# Worked Problems in Binder Design: A Minibinder Against Protein DRJ40_00320

The target is UPF0200 protein DRJ40_00320 from Thermoprotei.

Target sequence: MKLVLLTGLPGSGKSLVAKLLSEYLRAPTVNMGDVVREEARRRGLPESREVLSNIAIELRKNYGSDAIAKLTYEYWLRKLEGRAEVVIVDGVRSWDEVNYFKQRFGDVLVVAVHASPRTRFRRLRERGRSDDPRSWIEFVKRDLAELSMGVGTVIALADYVITNEKNSLTELESKVRELAELIKHES

Starting binder sequence: MKEWTEEEIEAEARERFPGIDDKKARAYILQQLYTFAYARGDEKLADELLEKFKKVQEEINAQ

The predicted pose of the binder on its target:
Amino acid sequence: MKLVLLTGLPGSGKSLVAKLLSEYLRAPTVNMGDVVREEARRRGLPESREVLSNIAIELRKNYGSDAIAKLTYEYWLRKLEGRAEVVIVDGVRSWDEVNYFKQRFGDVLVVAVHASPRTRFRRLRERGRSDDPRSWIEFVKRDLAELSMGVGTVIALADYVITNEKNSLTELESKVRELAELIKHES
Amino acid sequence: MKEWTEEEIEAEARERFPGIDDKKARAYILQQLYTFAYARGDEKLADELLEKFKKVQEEINAQ
Repeated sequence: MKLVLLTGLPGSGKSLVAKLLSEYLRAPTVNMGDVVREEARRRGLPESREVLSNIAIELRKNYGSDAIAKLTYEYWLRKLEGRAEVVIVDGVRSWDEVNYFKQRFGDVLVVAVHASPRTRFRRLRERGRSDDPRSWIEFVKRDLAELSMGVGTVIALADYVITNEKNSLTELESKVRELAELIKHES
Repeated sequence: MKEWTEEEIEAEARERFPGIDDKKARAYILQQLYTFAYARGDEKLADELLEKFKKVQEEINAQ
């Protein structure tokens, strides 16, 4: 079973890439954040951003830097072994998580979705969720925190990078289709 | 944030990721230098480093 690991900073368009790639490959998607939400539910806790963040930090502190990758395997990927040829894993945030998946599955492609900080800030402002940053200073502070958690390393060491700068759906679809053809040809 | 030299970052990359190829090592260096410039608010340098990163990424994608 081949894993396609997706990473990207908030506002990069990672979720849209995951959706398109899933369609083009006819492959299931597993979201690593859904594992953290499942932990909140099992503990009887609300699924607020603060609670989910605290659970993720606690899991890594107690079970290692790859804890969420391990739980992603236990909750979701184990059930797909022998049933799916390709699985998209959305939301990889550290190289230790990448290493866990490489050791467990052997056939792993790391894909980063990239956009500049100014483009990502604009998209988050336009989206306007209650937990999104409201100022450039708040955005930069959160963005640096995300980078320091390991996402910057995963982006830097990715096997393939999709740049999503121009907000052209047609251009993004073309880039994702090109990647999907490379993955199909490789199998 | 403690800023490392390019040489220190490369040494870390090769120690931390044994067998890393030269293009990925350069991408790692550029990402770290970018993060330093970004953290101190040097948007001009951060933009320049991001463009260099994109060029290396195009070479990696072509592999």

Every structure, contact and binding outcome below is computed; none has been measured in an experiment.

1. Problem: In the starting design, the current lead, binder Glu43 on helix 3 forms a salt bridge with target Arg118. Further along that helix, Leu50 packs on target His114 and Ser116, while Lys54 only grazes His114 and Thr163. What follows from Glu43 to Leu, Leu50 to His and Lys54 to Ala together? Solution: The set is computed to be unfavorable, by a plain margin, and the current lead stands. Leu43 now rests on target Trp136, and His50 keeps its packing and adds a hydrogen bond to His114. Binder Asp47 takes up a salt bridge with Arg118, but Ala54 has no steady contact. Its short side chain may be part of the loss, though the trial does not separate the three substitutions.

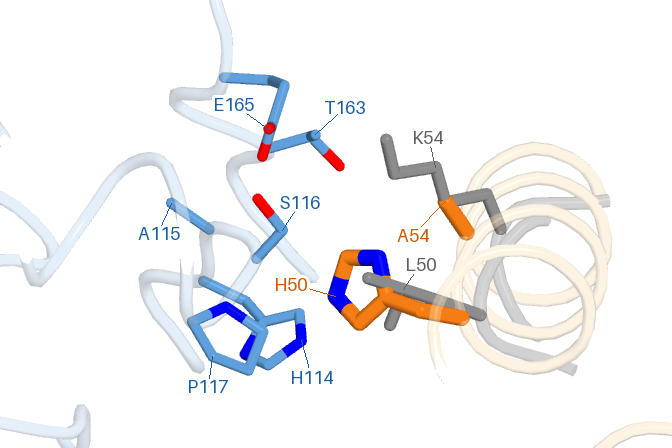
Leu50 to His and Lys54 to Ala, with the old side chains in gray, the new ones in orange and target residues His114, Ala115, Ser116, Pro117, Thr163 and Glu165 in blue. These views use one predicted model apiece and draw its polar contacts as dashes; the discussion ignores those that don't recur across predictions.

2. Problem: Binder Tyr38, on helix 2, packs on target Pro117, Val140, Asp143, Leu144 and Leu147 and hydrogen-bonds to Asp143. Its neighbor Ala39 packs on Leu144, and Tyr34 lightly meets Pro117. How does the current lead respond to Tyr34 to Leu, Tyr38 to Lys and Ala39 to Phe? Solution: Predicted binding is greatly reduced, so none of the three is kept. The model finds no reliable placement for this variant, and its new contacts cannot be read. Loss of the aromatic ring at 38, amid largely greasy target residues, is a plausible cause, but the substitutions at 34 and 39 share the blame.

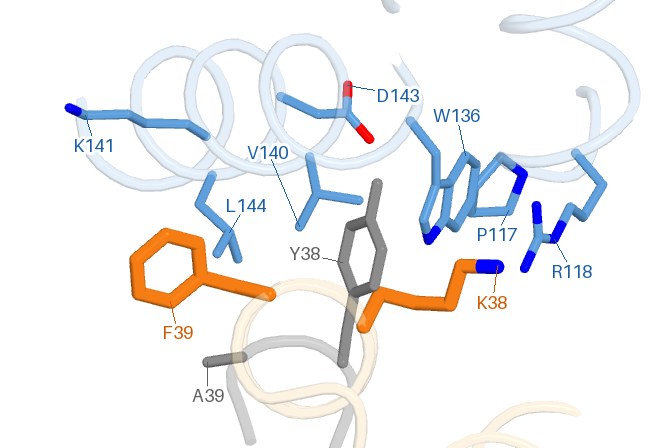
Tyr38 to Lys and Ala39 to Phe, laid onto the earlier design's pose, with target residues Pro117, Arg118, Trp136, Val140, Lys141, Asp143 and Leu144.

3. Problem: Tyr38 is as described in the previous trial. Ala27, earlier on helix 2, has a faint contact with target Ala156. What do Ala27 to Trp and Tyr38 to Ile do? Solution: The pair is inferior by the score, and by a wide margin; the current lead is unchanged. Again the predicted complex is too uncertain to give contacts. Ile38 is greasy but has neither a ring nor a hydroxyl, which suggests that greasiness alone does not replace Tyr38. The much larger Trp27 could also contribute.

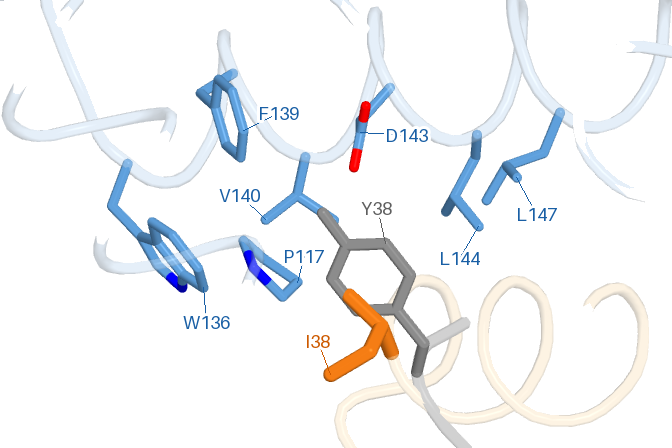
Tyr38 to Ile, laid onto the earlier design's pose, with target residues Pro117, Trp136, Phe139, Val140, Asp143, Leu144 and Leu147.

4. Problem: Binder Phe17, in the loop before helix 2, packs on target Trp95, Thr153 and Leu157. Ile20 in the same loop skims Leu157, and Gln31 on helix 2 packs on Gly152 and Ala156. What is the effect of Phe17 to His, Ile20 to Thr and Gln31 to Met? Solution: Predicted affinity falls sharply, and the current lead stays. Yet the contacts hardly change: His17 keeps its packing and gains a hydrogen bond to Trp95, Thr20 still skims Leu157, and Met31 touches the same residues as Gln31. These contacts do not explain so large a drop. A more polar ring at 17 may be less at home beside Leu157.

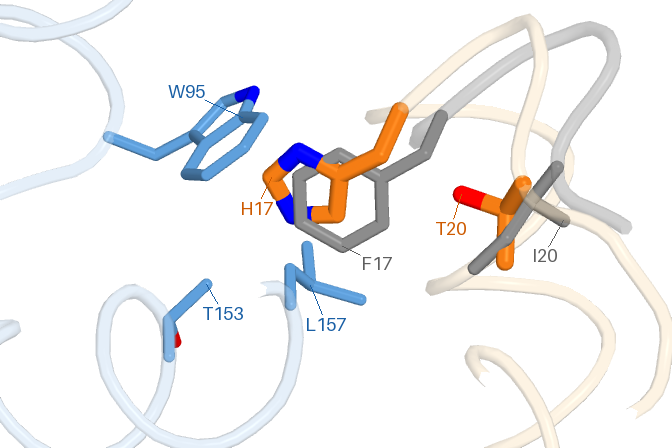
Phe17 to His and Ile20 to Thr, with target residues Trp95, Thr153 and Leu157.

5. Problem: Phe17 holds the loop contacts just described, and Ala39 packs on target Leu144. Phe53, on helix 3, packs on Ile155 and Ala156. Where do Phe17 to Asp, Ala39 to Met and Phe53 to Leu leave the design? Solution: Together they are computed to be strongly unfavorable, and the current lead is retained. No dependable pose emerges, so the fate of each contact is unknown. Asp17 puts a negative charge where a greasy ring sat against Trp95 and Leu157, a likely penalty, but the trial cannot apportion the loss.

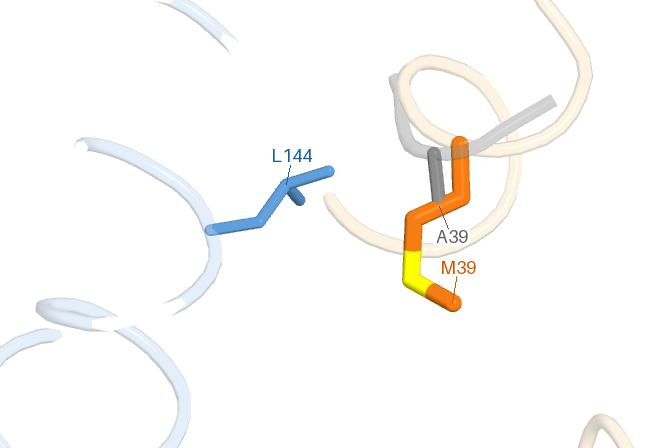
Ala39 to Met, laid onto the earlier design's pose, with target residue Leu144.

6. Problem: Glu43 pairs with target Arg118. Asn61, near the end of helix 3, packs on Tyr160 and hydrogen-bonds to the backbone of Val161. How does the design fare with Glu43 to Gln and Asn61 to Ile? Solution: Much worse: predicted binding is heavily reduced, and both substitutions are dropped. The modelled complex is not trustworthy enough to show new contacts. Both changes remove polar partners, since neutral Gln cannot form a salt bridge and the Ile side chain cannot hydrogen-bond. Either loss, or both, could matter.

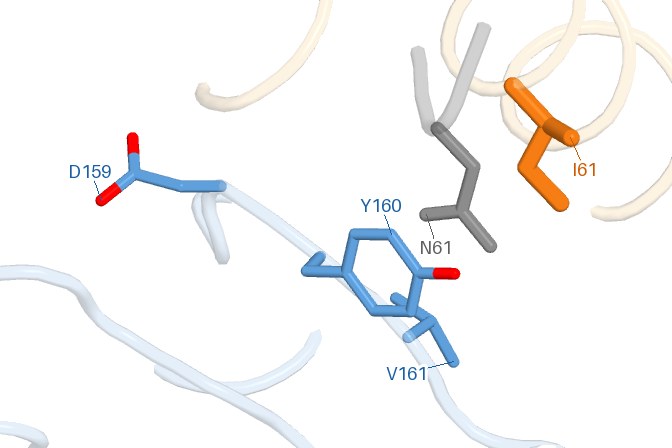
Asn61 to Ile, laid onto the earlier design's pose, with target residues Asp159, Tyr160 and Val161.

7. Problem: Gln31 packs on target Gly152 and Ala156, and Lys54 only grazes His114 and Thr163. What happens with Gln31 to His and Lys54 to Tyr? Solution: The pair is superior by the score, a plain gain, and both substitutions enter the new current lead. His31 keeps its contacts and adds Ile155. Tyr54 packs on His114 and Thr163 and hydrogen-bonds to His114. Elsewhere, binder Tyr34 now packs on Pro117 and Tyr38 on Trp136. The broad ring of Tyr54 probably covers this edge better than Lys did, although His31 may share the credit.

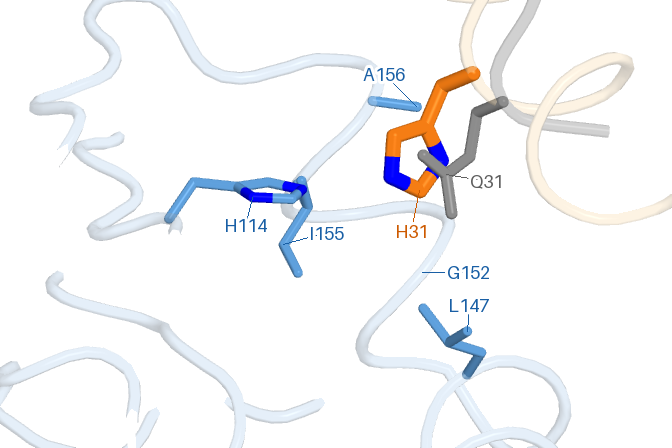
Gln31 to His, with target residues His114, Leu147, Gly152, Ile155 and Ala156.

8. Problem: In this lead, Thr35 on helix 2 barely meets target Leu144 and Leu147. Tyr54 has the contacts just gained, and Gln57 on helix 3 packs on Val161. What do Thr35 to Ile, Tyr54 to Met and Gln57 to Arg bring? Solution: Predicted binding is improved, again plainly, and all three are carried forward. Ile35 packs on Leu147. Arg57 keeps Val161 and hydrogen-bonds to the backbone of Ala156 and Ala158. Met54 keeps only its packing on His114. Lys24 and His31 gain hydrogen bonds to the backbone of Leu157 and Gly152, while Tyr34 loses Pro117. Arg57's longer, polar side chain is one likely source of the gain, but the trial does not isolate it.

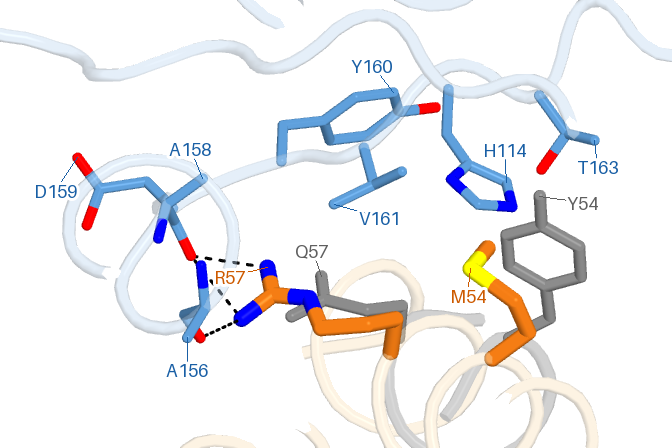
Gln57 to Arg and Tyr54 to Met, with target residues His114, Ala156, Ala158, Asp159, Tyr160, Val161 and Thr163.

9. Problem: In the current lead, Tyr28 on helix 2 packs on target Leu157. Tyr38 and Asn61 keep the contacts described earlier. What results from Tyr28 to Glu, Tyr38 to Ile and Asn61 to Ser? Solution: Predicted affinity falls by a large amount, and the lead does not move. The predicted arrangement is too unsure to read. Ile38 once more lacks the aromatic ring, and a charged Glu28 would suit greasy Leu157 poorly, so more than one substitution may be at fault.

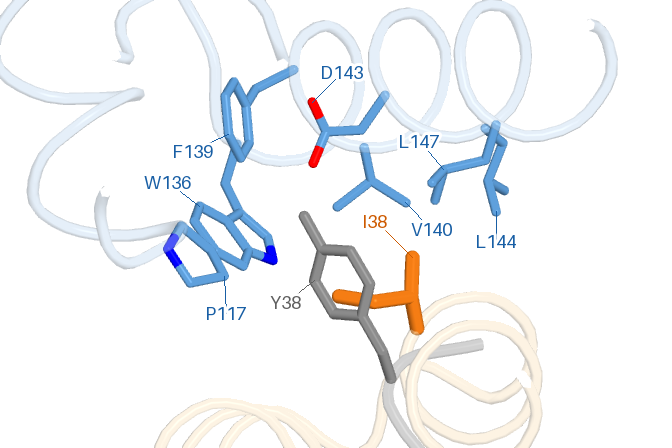
Tyr38 to Ile, with target residues Pro117, Trp136, Phe139, Val140, Asp143, Leu144 and Leu147.

10. Problem: Ala27 lightly touches target Ala156, and Glu43 holds its salt bridge with Arg118. Does the lead tolerate Ala27 to Val and Glu43 to Gln? Solution: Not by this computation: the pair is unfavorable to a plain degree, and the lead stays. Val27 touches Ala156 as lightly as Ala did, whereas Gln43 has only slight contact with Arg118 and Trp136. The lost charge pairing is the likelier reason, though Val27 is not ruled out.

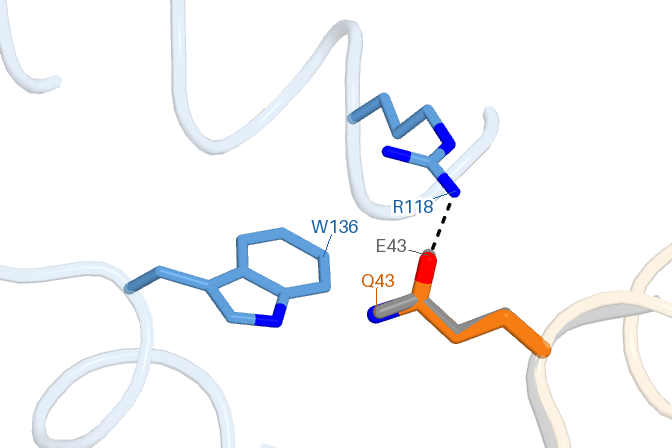
Glu43 to Gln, with target residues Arg118 and Trp136.

11. Problem: Lys24, early on helix 2, packs on target Leu157, hydrogen-bonds to its backbone and forms a salt bridge with Asp159. Arg57 hydrogen-bonds to the backbone of Ala156 and Ala158, and Tyr38 sits as before. What is the outcome of Lys24 to Met, Tyr38 to His and Arg57 to Met? Solution: The set is far inferior by the score and is discarded. No confident contacts can be assigned. Met carries no charge to pair with Asp159 and cannot replace Arg57's side-chain hydrogen bonds, so lost polar contacts are a reasonable suspicion. His38 is a further possible cause.

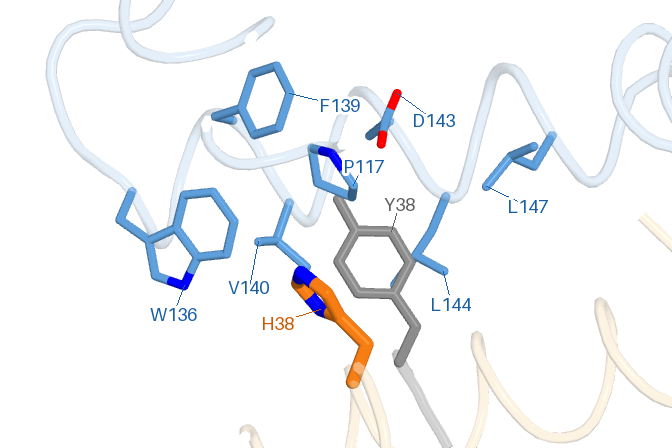
Tyr38 to His, laid onto the earlier design's pose, with target residues Pro117, Trp136, Phe139, Val140, Asp143, Leu144 and Leu147.

12. Problem: Arg16, at the end of helix 1, brushes target Thr153, and Tyr28 packs on Leu157. How do Arg16 to Tyr and Tyr28 to Trp score? Solution: Predicted binding is reduced, plainly but not drastically, and the lead is kept. Trp28 spreads over Thr153, Ala156 and Leu157, and Asn61 adds packing on Val161, while Tyr16 has no steady contact. The wider packing would suggest a gain, so the contacts do not explain this result.

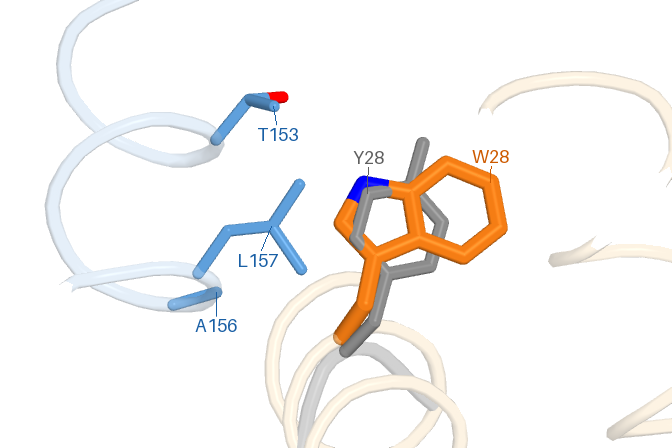
Tyr28 to Trp, with target residues Thr153, Ala156 and Leu157.

13. Problem: Tyr38 packs in its greasy site and hydrogen-bonds to target Asp143, while Glu58 on helix 3 has no steady target contact. What changes with Tyr38 to Phe and Glu58 to Ser? Solution: Very little: predicted binding is essentially unchanged, and the lead is not replaced. Phe38 keeps Pro117, Val140, Asp143 and Leu144, gains Trp136, and gives up Leu147 and the hydrogen bond. Ser58 still touches nothing steadily. Tyr28 adds Ala156, and Arg57 adds Ala158. The ring at 38 therefore seems to matter more than the hydroxyl.

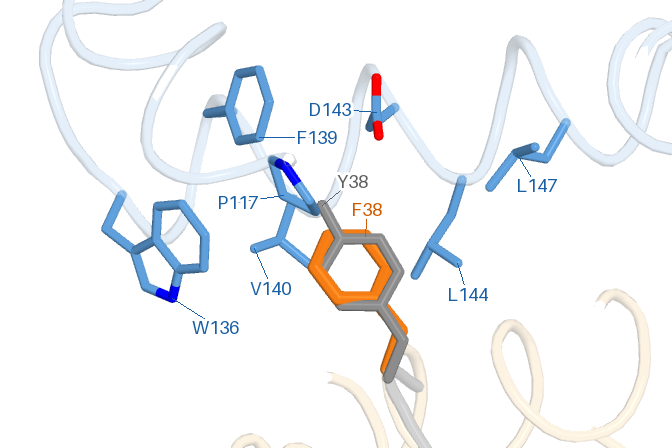
Tyr38 to Phe, with target residues Pro117, Trp136, Phe139, Val140, Asp143, Leu144 and Leu147.

14. Problem: Arg16 brushes target Thr153, Tyr34 lightly meets Pro117, and Leu50 packs on His114 and Ser116. What do Arg16 to Ser, Tyr34 to Arg and Leu50 to Gln do? Solution: Predicted affinity drops steeply, and the lead holds. Gln50 hydrogen-bonds to His114 and packs on Ser116 and Pro117; Arg34 has faint contact with Pro117 and Leu147; Ser16 has none that lasts. Glu43 gains Trp136, Asp47 a salt bridge with Arg118, and Met54 Thr163, but His31 loses its backbone hydrogen bond. That loss looks too small to explain the fall.

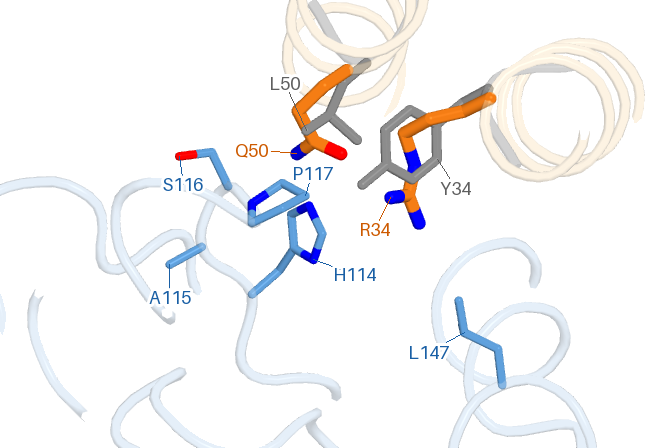
Leu50 to Gln and Tyr34 to Arg, with target residues His114, Ala115, Ser116, Pro117 and Leu147.

15. Problem: Ile20 skims target Leu157, Phe53 packs on Ile155 and Ala156, and Arg57 makes its backbone hydrogen bonds and packs on Val161. What follows from Ile20 to Val, Phe53 to Leu and Arg57 to Tyr? Solution: The combination is computed to be unfavorable, by a plain margin, and is not adopted. Leu53 has no steady contact, Val20 still skims Leu157, and Tyr57 keeps Val161 but hydrogen-bonds to the backbone of Ile155 instead. Lys24 and Ile60 pack on Asp159, while Lys24 loses its contacts with Leu157 and His31 its hydrogen bond. Leu53, smaller and without a ring, may be one cause.

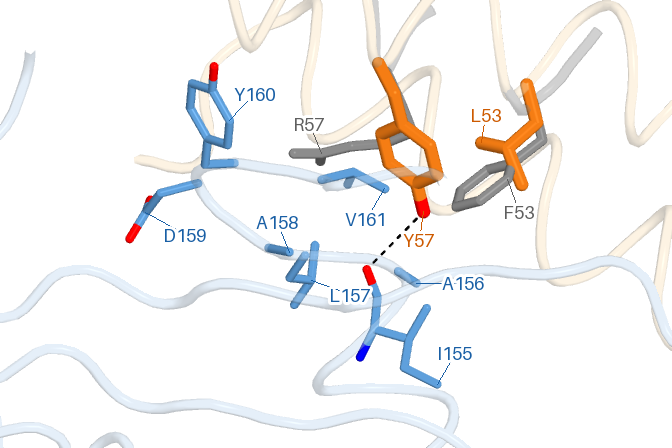
Arg57 to Tyr and Phe53 to Leu, with target residues Ile155, Ala156, Leu157, Ala158, Asp159, Tyr160 and Val161.

16. Problem: Arg16 and Ile20 make only slight contacts, with target Thr153 and Leu157 respectively, and Ala39 packs on Leu144. What do Arg16 to Ile, Ile20 to Leu and Ala39 to Val yield? Solution: A design far inferior by the score; the lead remains. Val39 still packs on Leu144 and Leu20 still skims Leu157, but Ile16 has no steady contact and His31 loses its hydrogen bond to Gly152. The contacts account for little of so large a fall.

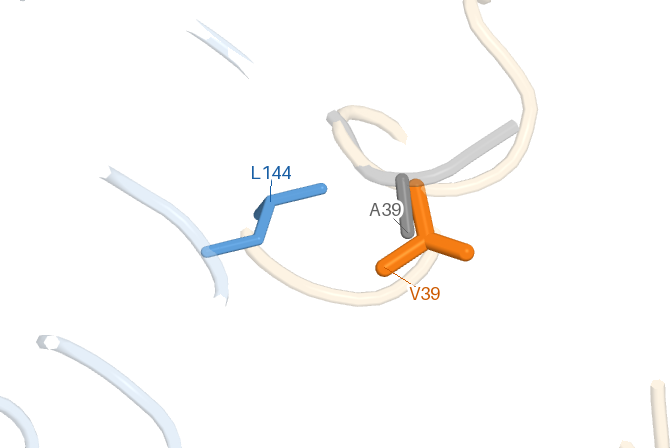
Ala39 to Val, with target residue Leu144.

17. Problem: Phe17 packs on target Trp95, Thr153 and Leu157, and Tyr38 fills its site beside Asp143. How do Phe17 to Val and Tyr38 to Trp compare with the lead? Solution: Predicted binding is plainly reduced, and neither is kept. Val17 retains Trp95 and Leu157 but not Thr153. Trp38 packs on Pro117, Trp136, Phe139, Val140 and Leu144, losing Leu147 and Asp143 with its hydrogen bond. Arg16 moves onto Trp95, Thr153 and Leu157, and Arg57 loses its hydrogen bond to Ala156. Val17's smaller side chain may explain part of the loss.

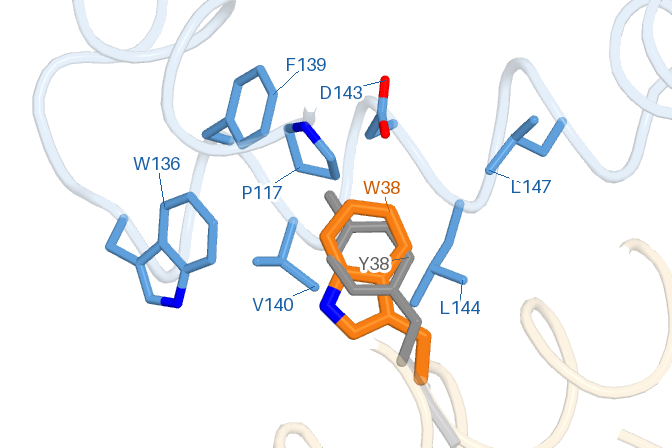
Tyr38 to Trp, with target residues Pro117, Trp136, Phe139, Val140, Asp143, Leu144 and Leu147.

The overall best is the lead formed in trial 8. It differs from the start by Gln31 to His, Thr35 to Ile, Lys54 to Met and Gln57 to Arg, and its predicted binding is far better.

Final binder sequence: MKEWTEEEIEAEARERFPGIDDKKARAYILHQLYIFAYARGDEKLADELLEKFMKVREEINAQ

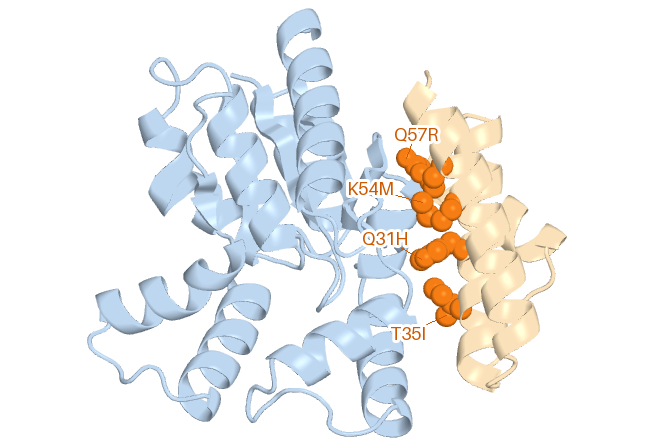
The whole final complex, with the target in pale blue, the binder in pale orange and the side chains that differ from the start as orange spheres.

What does this target want from a binder? The predictions favor an aromatic ring at binder position 38, against Pro117, Val140 and Leu144: Tyr and Phe score alike, while Lys, Ile, His and Trp all appear in losing sets. They also favor keeping Phe at 17 and 53, Leu at 50 and the small Ala at 39, though every test there came with other substitutions. Around the greasy core, they favor a negative charge at 43 for Arg118, Lys at 24 for Asp159, and Asn at 61 for the backbone of Val161. Arg at 57, reaching the backbone of Ala156 and Ala158, belongs to the best design, as do His31 and Ile35. Position 54 seems to want reach: Tyr and Met both came with gains, Ala with a loss. What to avoid, with the same caution, is charge at 17 or 28, loss of the ring at 38, and neutral replacements at 43. Added contacts alone are a poor guide, since several losing designs gained them.